# Substitutions in an antibody Fv designed against a HicA family toxin

The target is a type II toxin-antitoxin system HicA family toxin from Actinomycetes.

Target sequence: MTRNQEILKKLRKAARSAGCSFEFSRSGGSHDIYDLDGVMIVIPRHREINELTTLSIYKAAESKLGKKWWR

Starting heavy chain (HC) and light chain (LC), each numbered sequentially: VH: EVQLVQSGAEVKKPGDSLKISCKGSGYDFTDYPIGWVRQKPGKGLEWMGIIYVYDSNTRYSPSSLGQVSISVDKSISTAYLQWSSLKASDTAMYYCARRGQRESTPYLSAAYDYWGQGTLVTVSS VL: QSVLTQPPSVSAAPGQKVTISCSGSNSNIGDNIVSWYQQLPETAPKLLIYENSKRPSGIPDRFSGSKSGTSATLGITGLQTGDEADYYCGTRDSSLKAGVFGTGTKVTVL

Modelled complex:
Amino acid sequence: MTRNQEILKKLRKAARSAGCSFEFSRSGGSHDIYDLDGVMIVIPRHREINELTTLSIYKAAESKLGKKWWR
Amino acid sequence: EVQLVQSGAEVKKPGDSLKISCKGSGYDFTDYPIGWVRQKPGKGLEWMGIIYVYDSNTRYSPSSLGQVSISVDKSISTAYLQWSSLKASDTAMYYCARRGQRESTPYLSAAYDYWGQGTLVTVSS
Amino acid sequence: QSVLTQPPSVSAAPGQKVTISCSGSNSNIGDNIVSWYQQLPETAPKLLIYENSKRPSGIPDRFSGSKSGTSATLGITGLQTGDEADYYCGTRDSSLKAGVFGTGTKVTVL
């Protein structure tokens, strides 16, 4: 399990280095939607997020942040 | 060894179409954005636009939007810059450059770490 | 489009130090990382400094970079004739969502 706040912190740090904006866009039903420089990143609102979902979130950002950027 | 090799110099007339190329080798081409930079004779560097190769997402400077097209063919690791109708003011050196210095972090940095040799485009009547 | 302003030229004798300023705004230098590029005569640009102050492998430590507020600075110590080139700062402008380069500075070794 990975904390929601850890996922957001990791995305913000990588986006700053990559020269990409990372901004809250809107809330959905059970998710918050962030705009990573034109790519929508969907993050569950749960405090703890399972590892498969965490990996899916990181992979959605690969085009902007680099292949396997979270490792 | 990372290399960006650009197509050869072009001599054209106003109204001609043109497509110049930038072939990347020595790295996973889809993992890094490619930017295009123009340098008119005796002038500085001017950012034209960028393509995120993985998903073909593009962005243009205000001066380049609607004037050129940036594209990629992933199967041959090649990015393109294309005009449908050249103007004399398009005379310049055109560089492609890879964005993403990764020496200090596992993620891309917003710096152009490898550059092509340039393609000189001369447009005259 | 926002322009990052640099002095047109600087000069010094061999062995001396030069500094090159790059003045911008909150939407570019203020909010974004800065890189520096060297363009030797008749050549493509080469990355000199990334992430404000870091040097790629192969760039000697006599080249240094820093950023404060909306300005960035490139320092060159131990100036050599091989350093005669044009130097450009580069960053992103968040309002334009586009890359921008500085106006360029020609370094002359006297």

All structures and binding outcomes described here are computed predictions, not measurements.

Round 1. HC Y52T replaces a CDR-H2 ring lying against target K64. HC L108K replaces a CDR-H3 leucine that contacts target L65 and G66 and forms backbone hydrogen bonds with A18 and L65. With both in the sequence, predicted affinity is much lower, and the starting design stays. No reliable complex emerges. Both substitutions give up nonpolar contact, and either could be responsible.

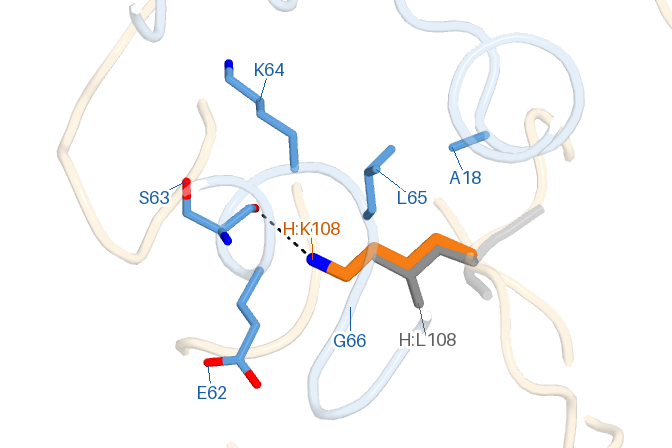
HC L108K near target A18 and E62 to G66, with the old side chain gray, the new one orange and target residues blue. Each close-up shows one of several predicted models, with close polar atoms joined by dashes; only those that persist from model to model count as bonds in the text.

Round 2. HC R102T removes a CDR-H3 hydrogen bond to the target K67 backbone, and LC I33L alters a CDR-L1 contact with target S17. Together they greatly strengthen predicted binding and are carried forward. HC T102 only grazes S17, while LC L33 rests against target R16. New hydrogen bonds involving backbone join HC L108 to S17 and LC D31 to R16, and HC D55 settles against target S63. The HC D28 salt bridge to K67 disappears, as do the packing of HC P106 on target R71 and of HC A110 on target A18. A better fit along the R16–S17 helix may outweigh these losses, though neither substitution can be credited alone.

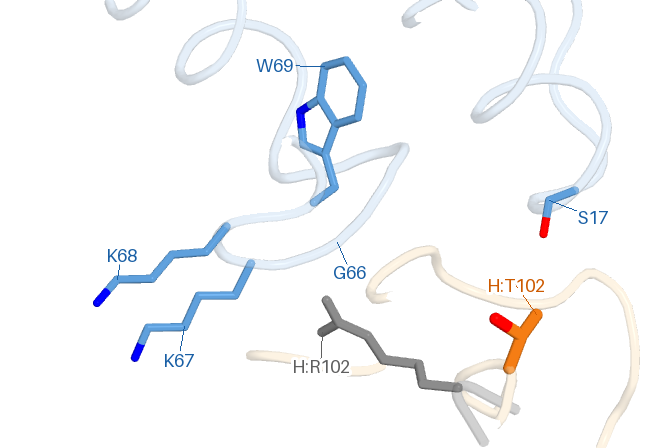
HC R102T with target S17 and G66 to W69.

Round 3. HC Y52F and HC N57D alter two CDR-H2 partners of target K64, the first through packing and the second through a hydrogen bond. Predicted affinity goes down, and both are dropped. F52 retains its contact and D57 forms a salt bridge with K64, but the LC D31 bond to target R16 is lost. An exposed salt bridge may barely repay the cost of displacing water, although the two effects cannot be separated.

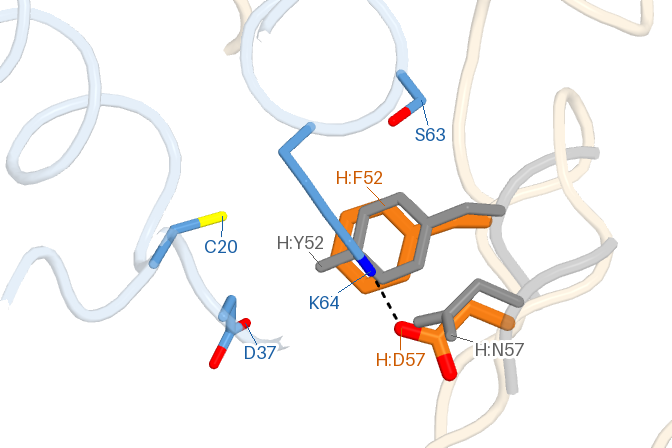
HC Y52F and N57D with target C20, D37, S63 and K64.

Round 4. HC Y52W enlarges the ring against target K64. The variant's predicted affinity increases, making it the best design so far. W52 keeps the contact, and HC Y54 gains a hydrogen bond to target E62. The broader indole probably covers more of the lysine's hydrocarbon stem and may seat the loop better.

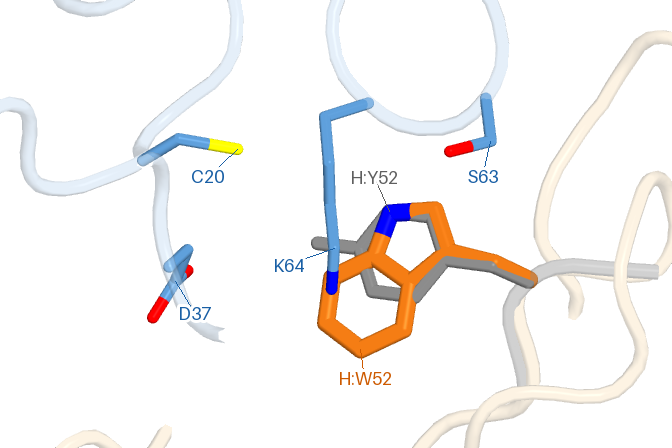
HC Y52W with target C20, D37, S63 and K64.

Round 5. HC D55N neutralizes a CDR-H2 aspartate that touches target S63 and hydrogen bonds to it. Once it is introduced, the Fv is predicted to be a much weaker binder, and D55 stays. The variant has no dependable docked position. Carboxylate is a stronger hydrogen-bond acceptor than amide, and its charge plausibly suits this lysine-rich stretch of the target.

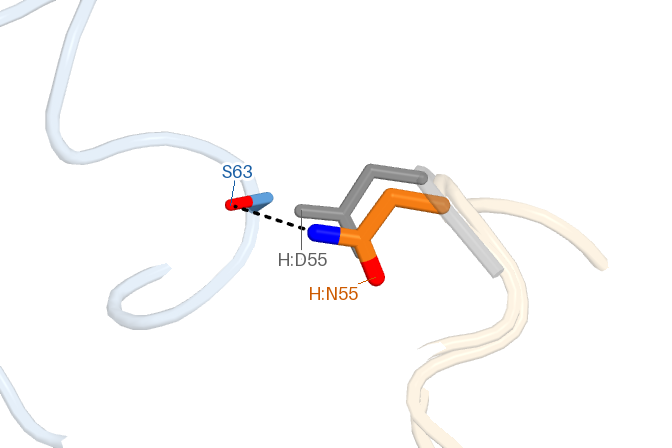
HC D55N beside target S63.

Round 6. HC D113Q changes a CDR-H3 residue with no persistent target contact. With glutamine here, predicted affinity is lower, so the substitution is discarded. Q113 makes no lasting contact either, leaving the result unexplained by the interface. An effect on loop shape or net charge is possible.

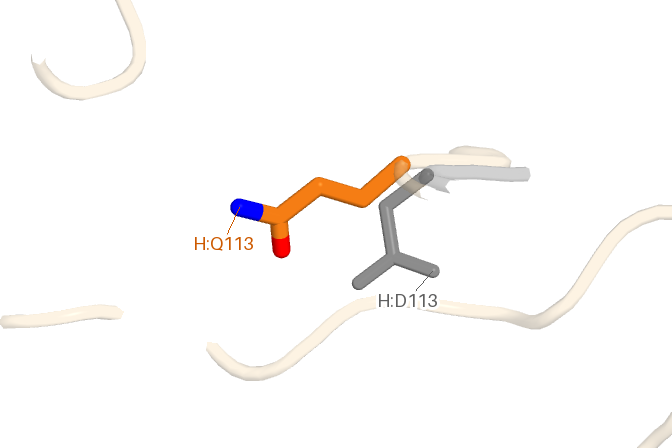
HC D113Q, with no target residue close enough to draw.

Round 7. HC P106E and HC Y107H alter adjacent CDR-H3 residues. The proline lies against target W69, and the tyrosine against target K13, A14, S17 and W69. The pair sharply weakens predicted binding and is not kept. No convincing complex forms. Both replacements are more polar and may suit the surface around W69 poorly, while losing proline could also loosen the loop.

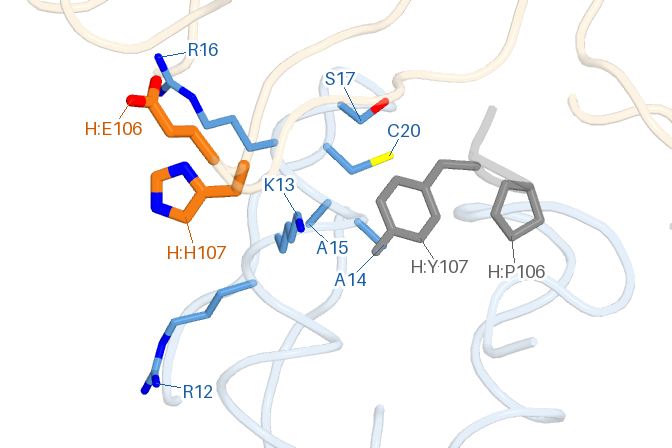
HC Y107H and P106E laid onto the earlier design's pose, with target R12 to S17 and C20.

Round 8. HC Y54I replaces a CDR-H2 tyrosine that bonds to target E62 and touches S63. LC E51R reverses the charge of a CDR-L2 residue hydrogen bonded to target S17. Predicted affinity is down, and neither is retained. I54 still touches S63 but has no bond to E62, R51 finds no steady partner, and HC D55 loses its hold on S63. The loss of these polar contacts probably contributes, with each substitution's share unknown.

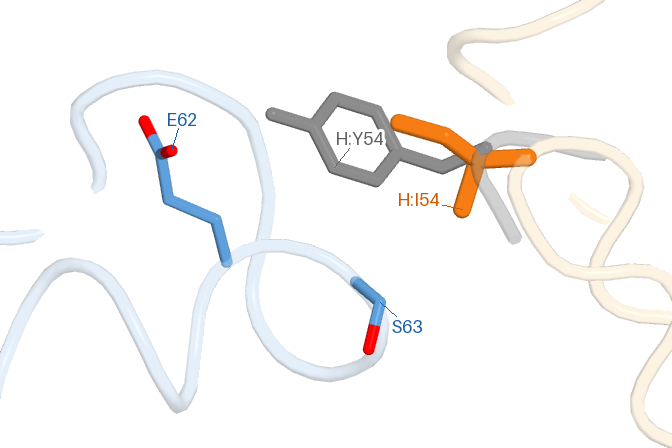
HC Y54I with target E62 and S63.

Round 9. LC E51G removes the side chain that bonds to target S17. The variant's predicted affinity falls steeply, and E51 stays. Its placement on the target is uncertain. The missing bond is unlikely to be the whole reason, since the arginine variant in round 8 also lacks it and suffers less. Glycine may additionally leave a gap or make CDR-L2 too flexible.

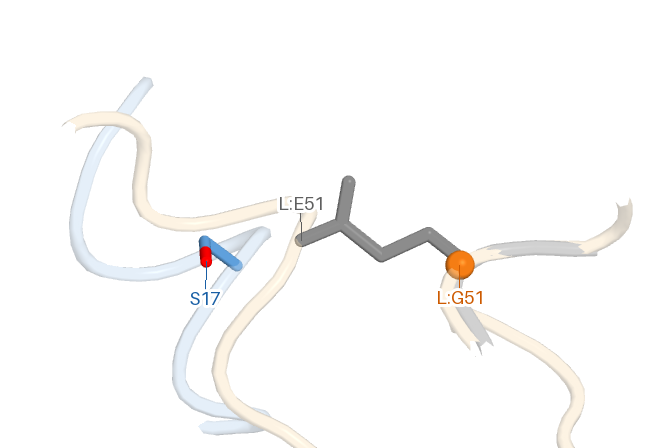
LC E51G laid onto the earlier design's pose, beside target S17.

Round 10. HC Y107F removes the hydroxyl from the ring against target K13, A14, S17 and W69. The Fv is predicted to bind about as tightly as before, and the best design so far keeps tyrosine. F107 preserves the same contacts, suggesting that the ring matters and the hydroxyl adds little.

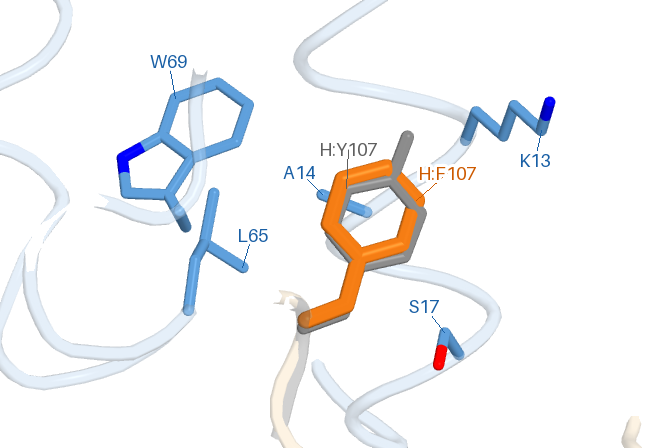
HC Y107F with target K13, A14, S17, L65 and W69.

Round 11. HC Y54R replaces the tyrosine that contacts target E62 and S63. With arginine in place, predicted affinity is essentially unchanged, and the substitution is not adopted. R54 lies against S63 without bonding to E62. That bond therefore appears dispensable, at least when a long side chain maintains the S63 contact.

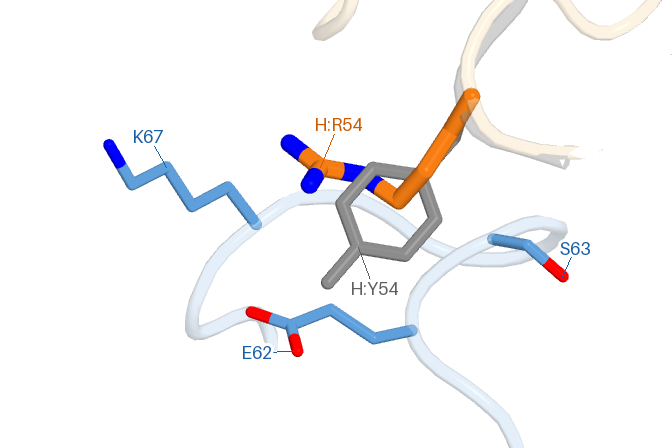
HC Y54R with target E62, S63 and K67.

Round 12. HC D31F alters a CDR-H1 contact with target K67. HC L108P replaces the leucine that touches target L65 and G66 and whose backbone bonds to S17, A18 and L65. Together they weaken predicted binding severely, and both are dropped. No trustworthy complex is obtained. Proline lacks a backbone NH and could disrupt those bonds, but removing a negative charge beside K67 may also contribute.

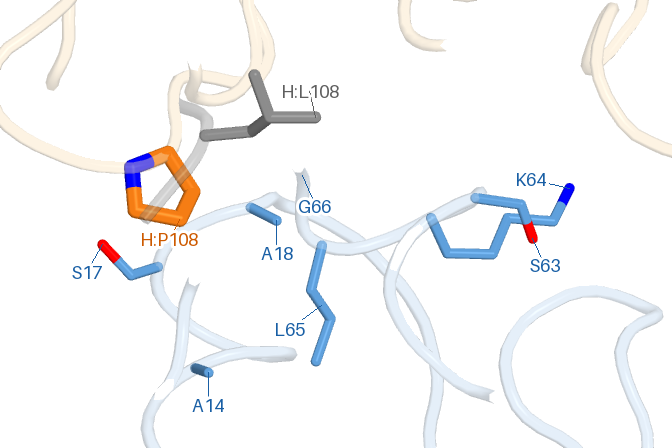
HC L108P with target A14, S17, A18 and S63 to G66.

Round 13. HC Y107H, now alone, changes the ring against target K13, A14, S17 and W69. Predicted affinity is far down, and tyrosine remains. The variant has no well-defined binding position, so this substitution could by itself account for round 7. Since phenylalanine is tolerated, histidine is probably too small or too polar for this patch.

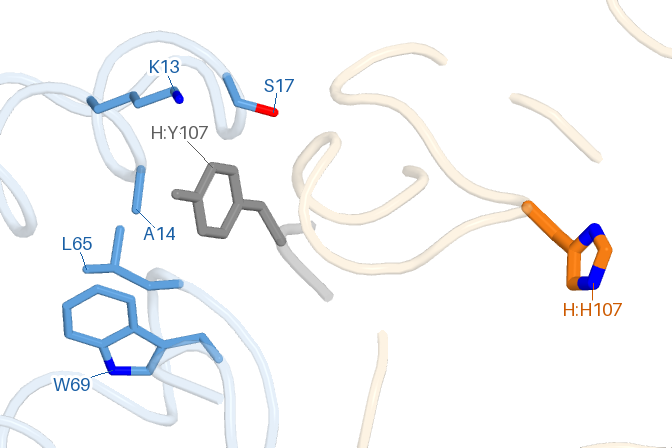
HC Y107H laid onto the earlier design's pose, with target K13, A14, S17, L65 and W69.

Round 14. HC Y54M replaces the tyrosine at target E62 and S63, while HC R99D replaces a CDR-H3 arginine bonded to the target A18 backbone. The variant's predicted affinity decreases greatly, and it is set aside. No credible docking results. Aspartate cannot donate a hydrogen bond to a backbone carbonyl, which makes R99D a plausible cause, although Y54M is not excluded.

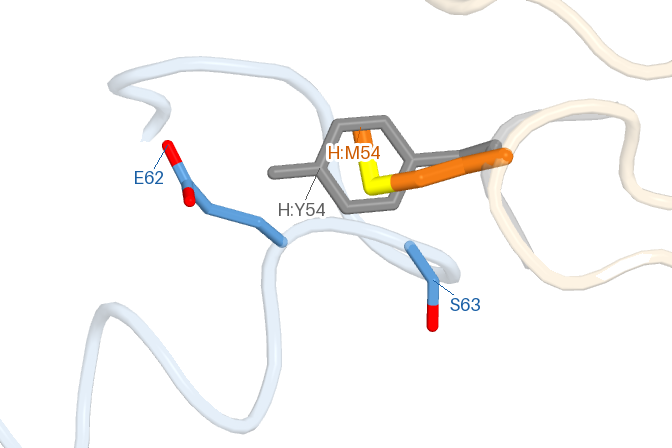
HC Y54M laid onto the earlier design's pose, with target E62 and S63.

Round 15. HC R99E reverses the charge at the same contact with target A18, this time with no other substitution. The Fv becomes a far weaker binder in the prediction, and R99 stays. The complex is again poorly defined. A18 ends a helix, where exposed carbonyls favor a positive hydrogen-bond donor, which could explain the results with both acidic residues.

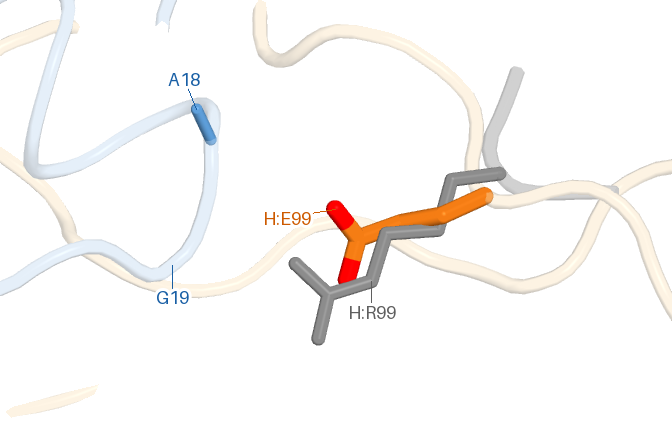
HC R99E laid onto the earlier design's pose, with target A18 and G19.

Round 16. HC T102L and HC S109K enlarge two CDR-H3 residues. Both lightly brush target S17, and the serine also brushes A18. With the pair in the sequence, predicted affinity is much lower, and neither is kept. No reliable arrangement emerges. Extra bulk may crowd the loop against the helix, but the sparse contacts do not identify a cause.

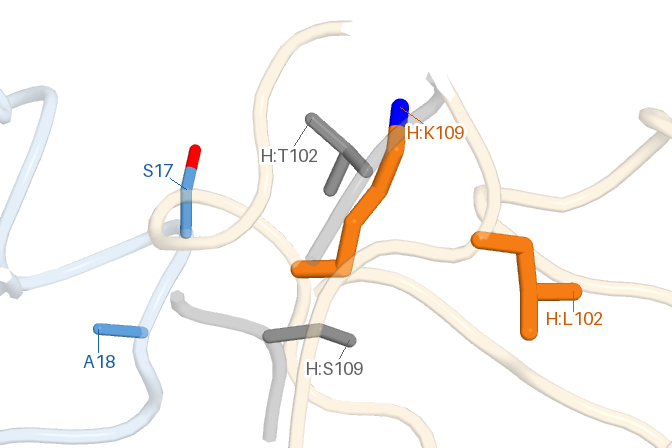
HC S109K and T102L with target S17 and A18.

Round 17. HC Y54H puts a smaller ring at the contact with target E62 and S63. It weakens predicted binding and is not retained. H54 makes no bond to E62 and only skims S63, and HC D55 no longer sits snugly against S63. Given that arginine is tolerated, reduced contact around S63 is a likelier reason than the missing E62 bond.

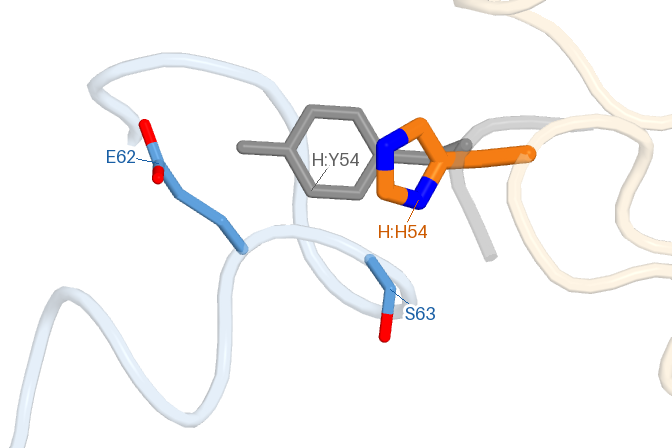
HC Y54H with target E62 and S63.

The best design overall comes from round 4 and carries HC Y52W, HC R102T and LC I33L. It is predicted to bind far better than the starting design, with moderate confidence in the modelled interface.

Final sequences: VH: EVQLVQSGAEVKKPGDSLKISCKGSGYDFTDYPIGWVRQKPGKGLEWMGIIWVYDSNTRYSPSSLGQVSISVDKSISTAYLQWSSLKASDTAMYYCARRGQTESTPYLSAAYDYWGQGTLVTVSS VL: QSVLTQPPSVSAAPGQKVTISCSGSNSNIGDNLVSWYQQLPETAPKLLIYENSKRPSGIPDRFSGSKSGTSATLGITGLQTGDEADYYCGTRDSSLKAGVFGTGTKVTVL

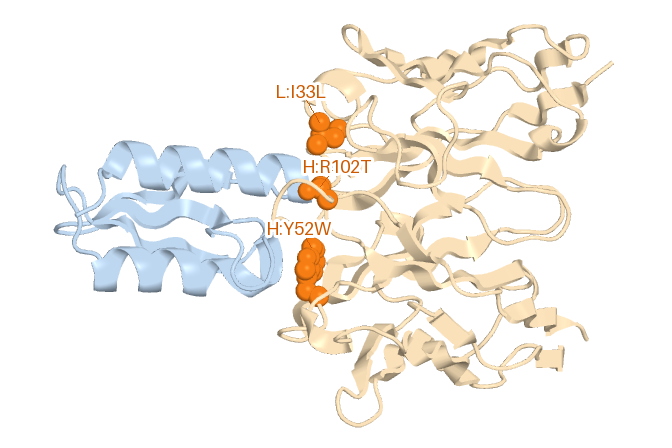
The whole final complex, with the target pale blue, the binder pale orange and side chains that differ from the start as orange spheres.

The predictions favor a binder that spans the target's K13–A18 and E62–L65 helices. In CDR-H3, they favor tyrosine or phenylalanine at HC 107 against target W69, and arginine at HC 99 for the target A18 backbone. HC L108, whose backbone links both helices, is best preserved, although it is only varied alongside other substitutions. HC T102 and LC L33 are favored as a pair, and LC E51 is the preferred partner for target S17.

In CDR-H2, the predictions favor tryptophan at HC 52 against target K64, aspartate at HC 55 for target S63, and tyrosine or arginine at HC 54. HC R59 and LC R92 form salt bridges with target D37 in both the starting and final models, but their importance is untested.

The predictions disfavor histidine at HC 54 or 107, an acidic residue at HC 99, asparagine at HC 55, glycine at LC 51, and joint enlargement of HC 102 and 109. They also disfavor glutamine at HC 113, even though that position makes no steady contact with the target.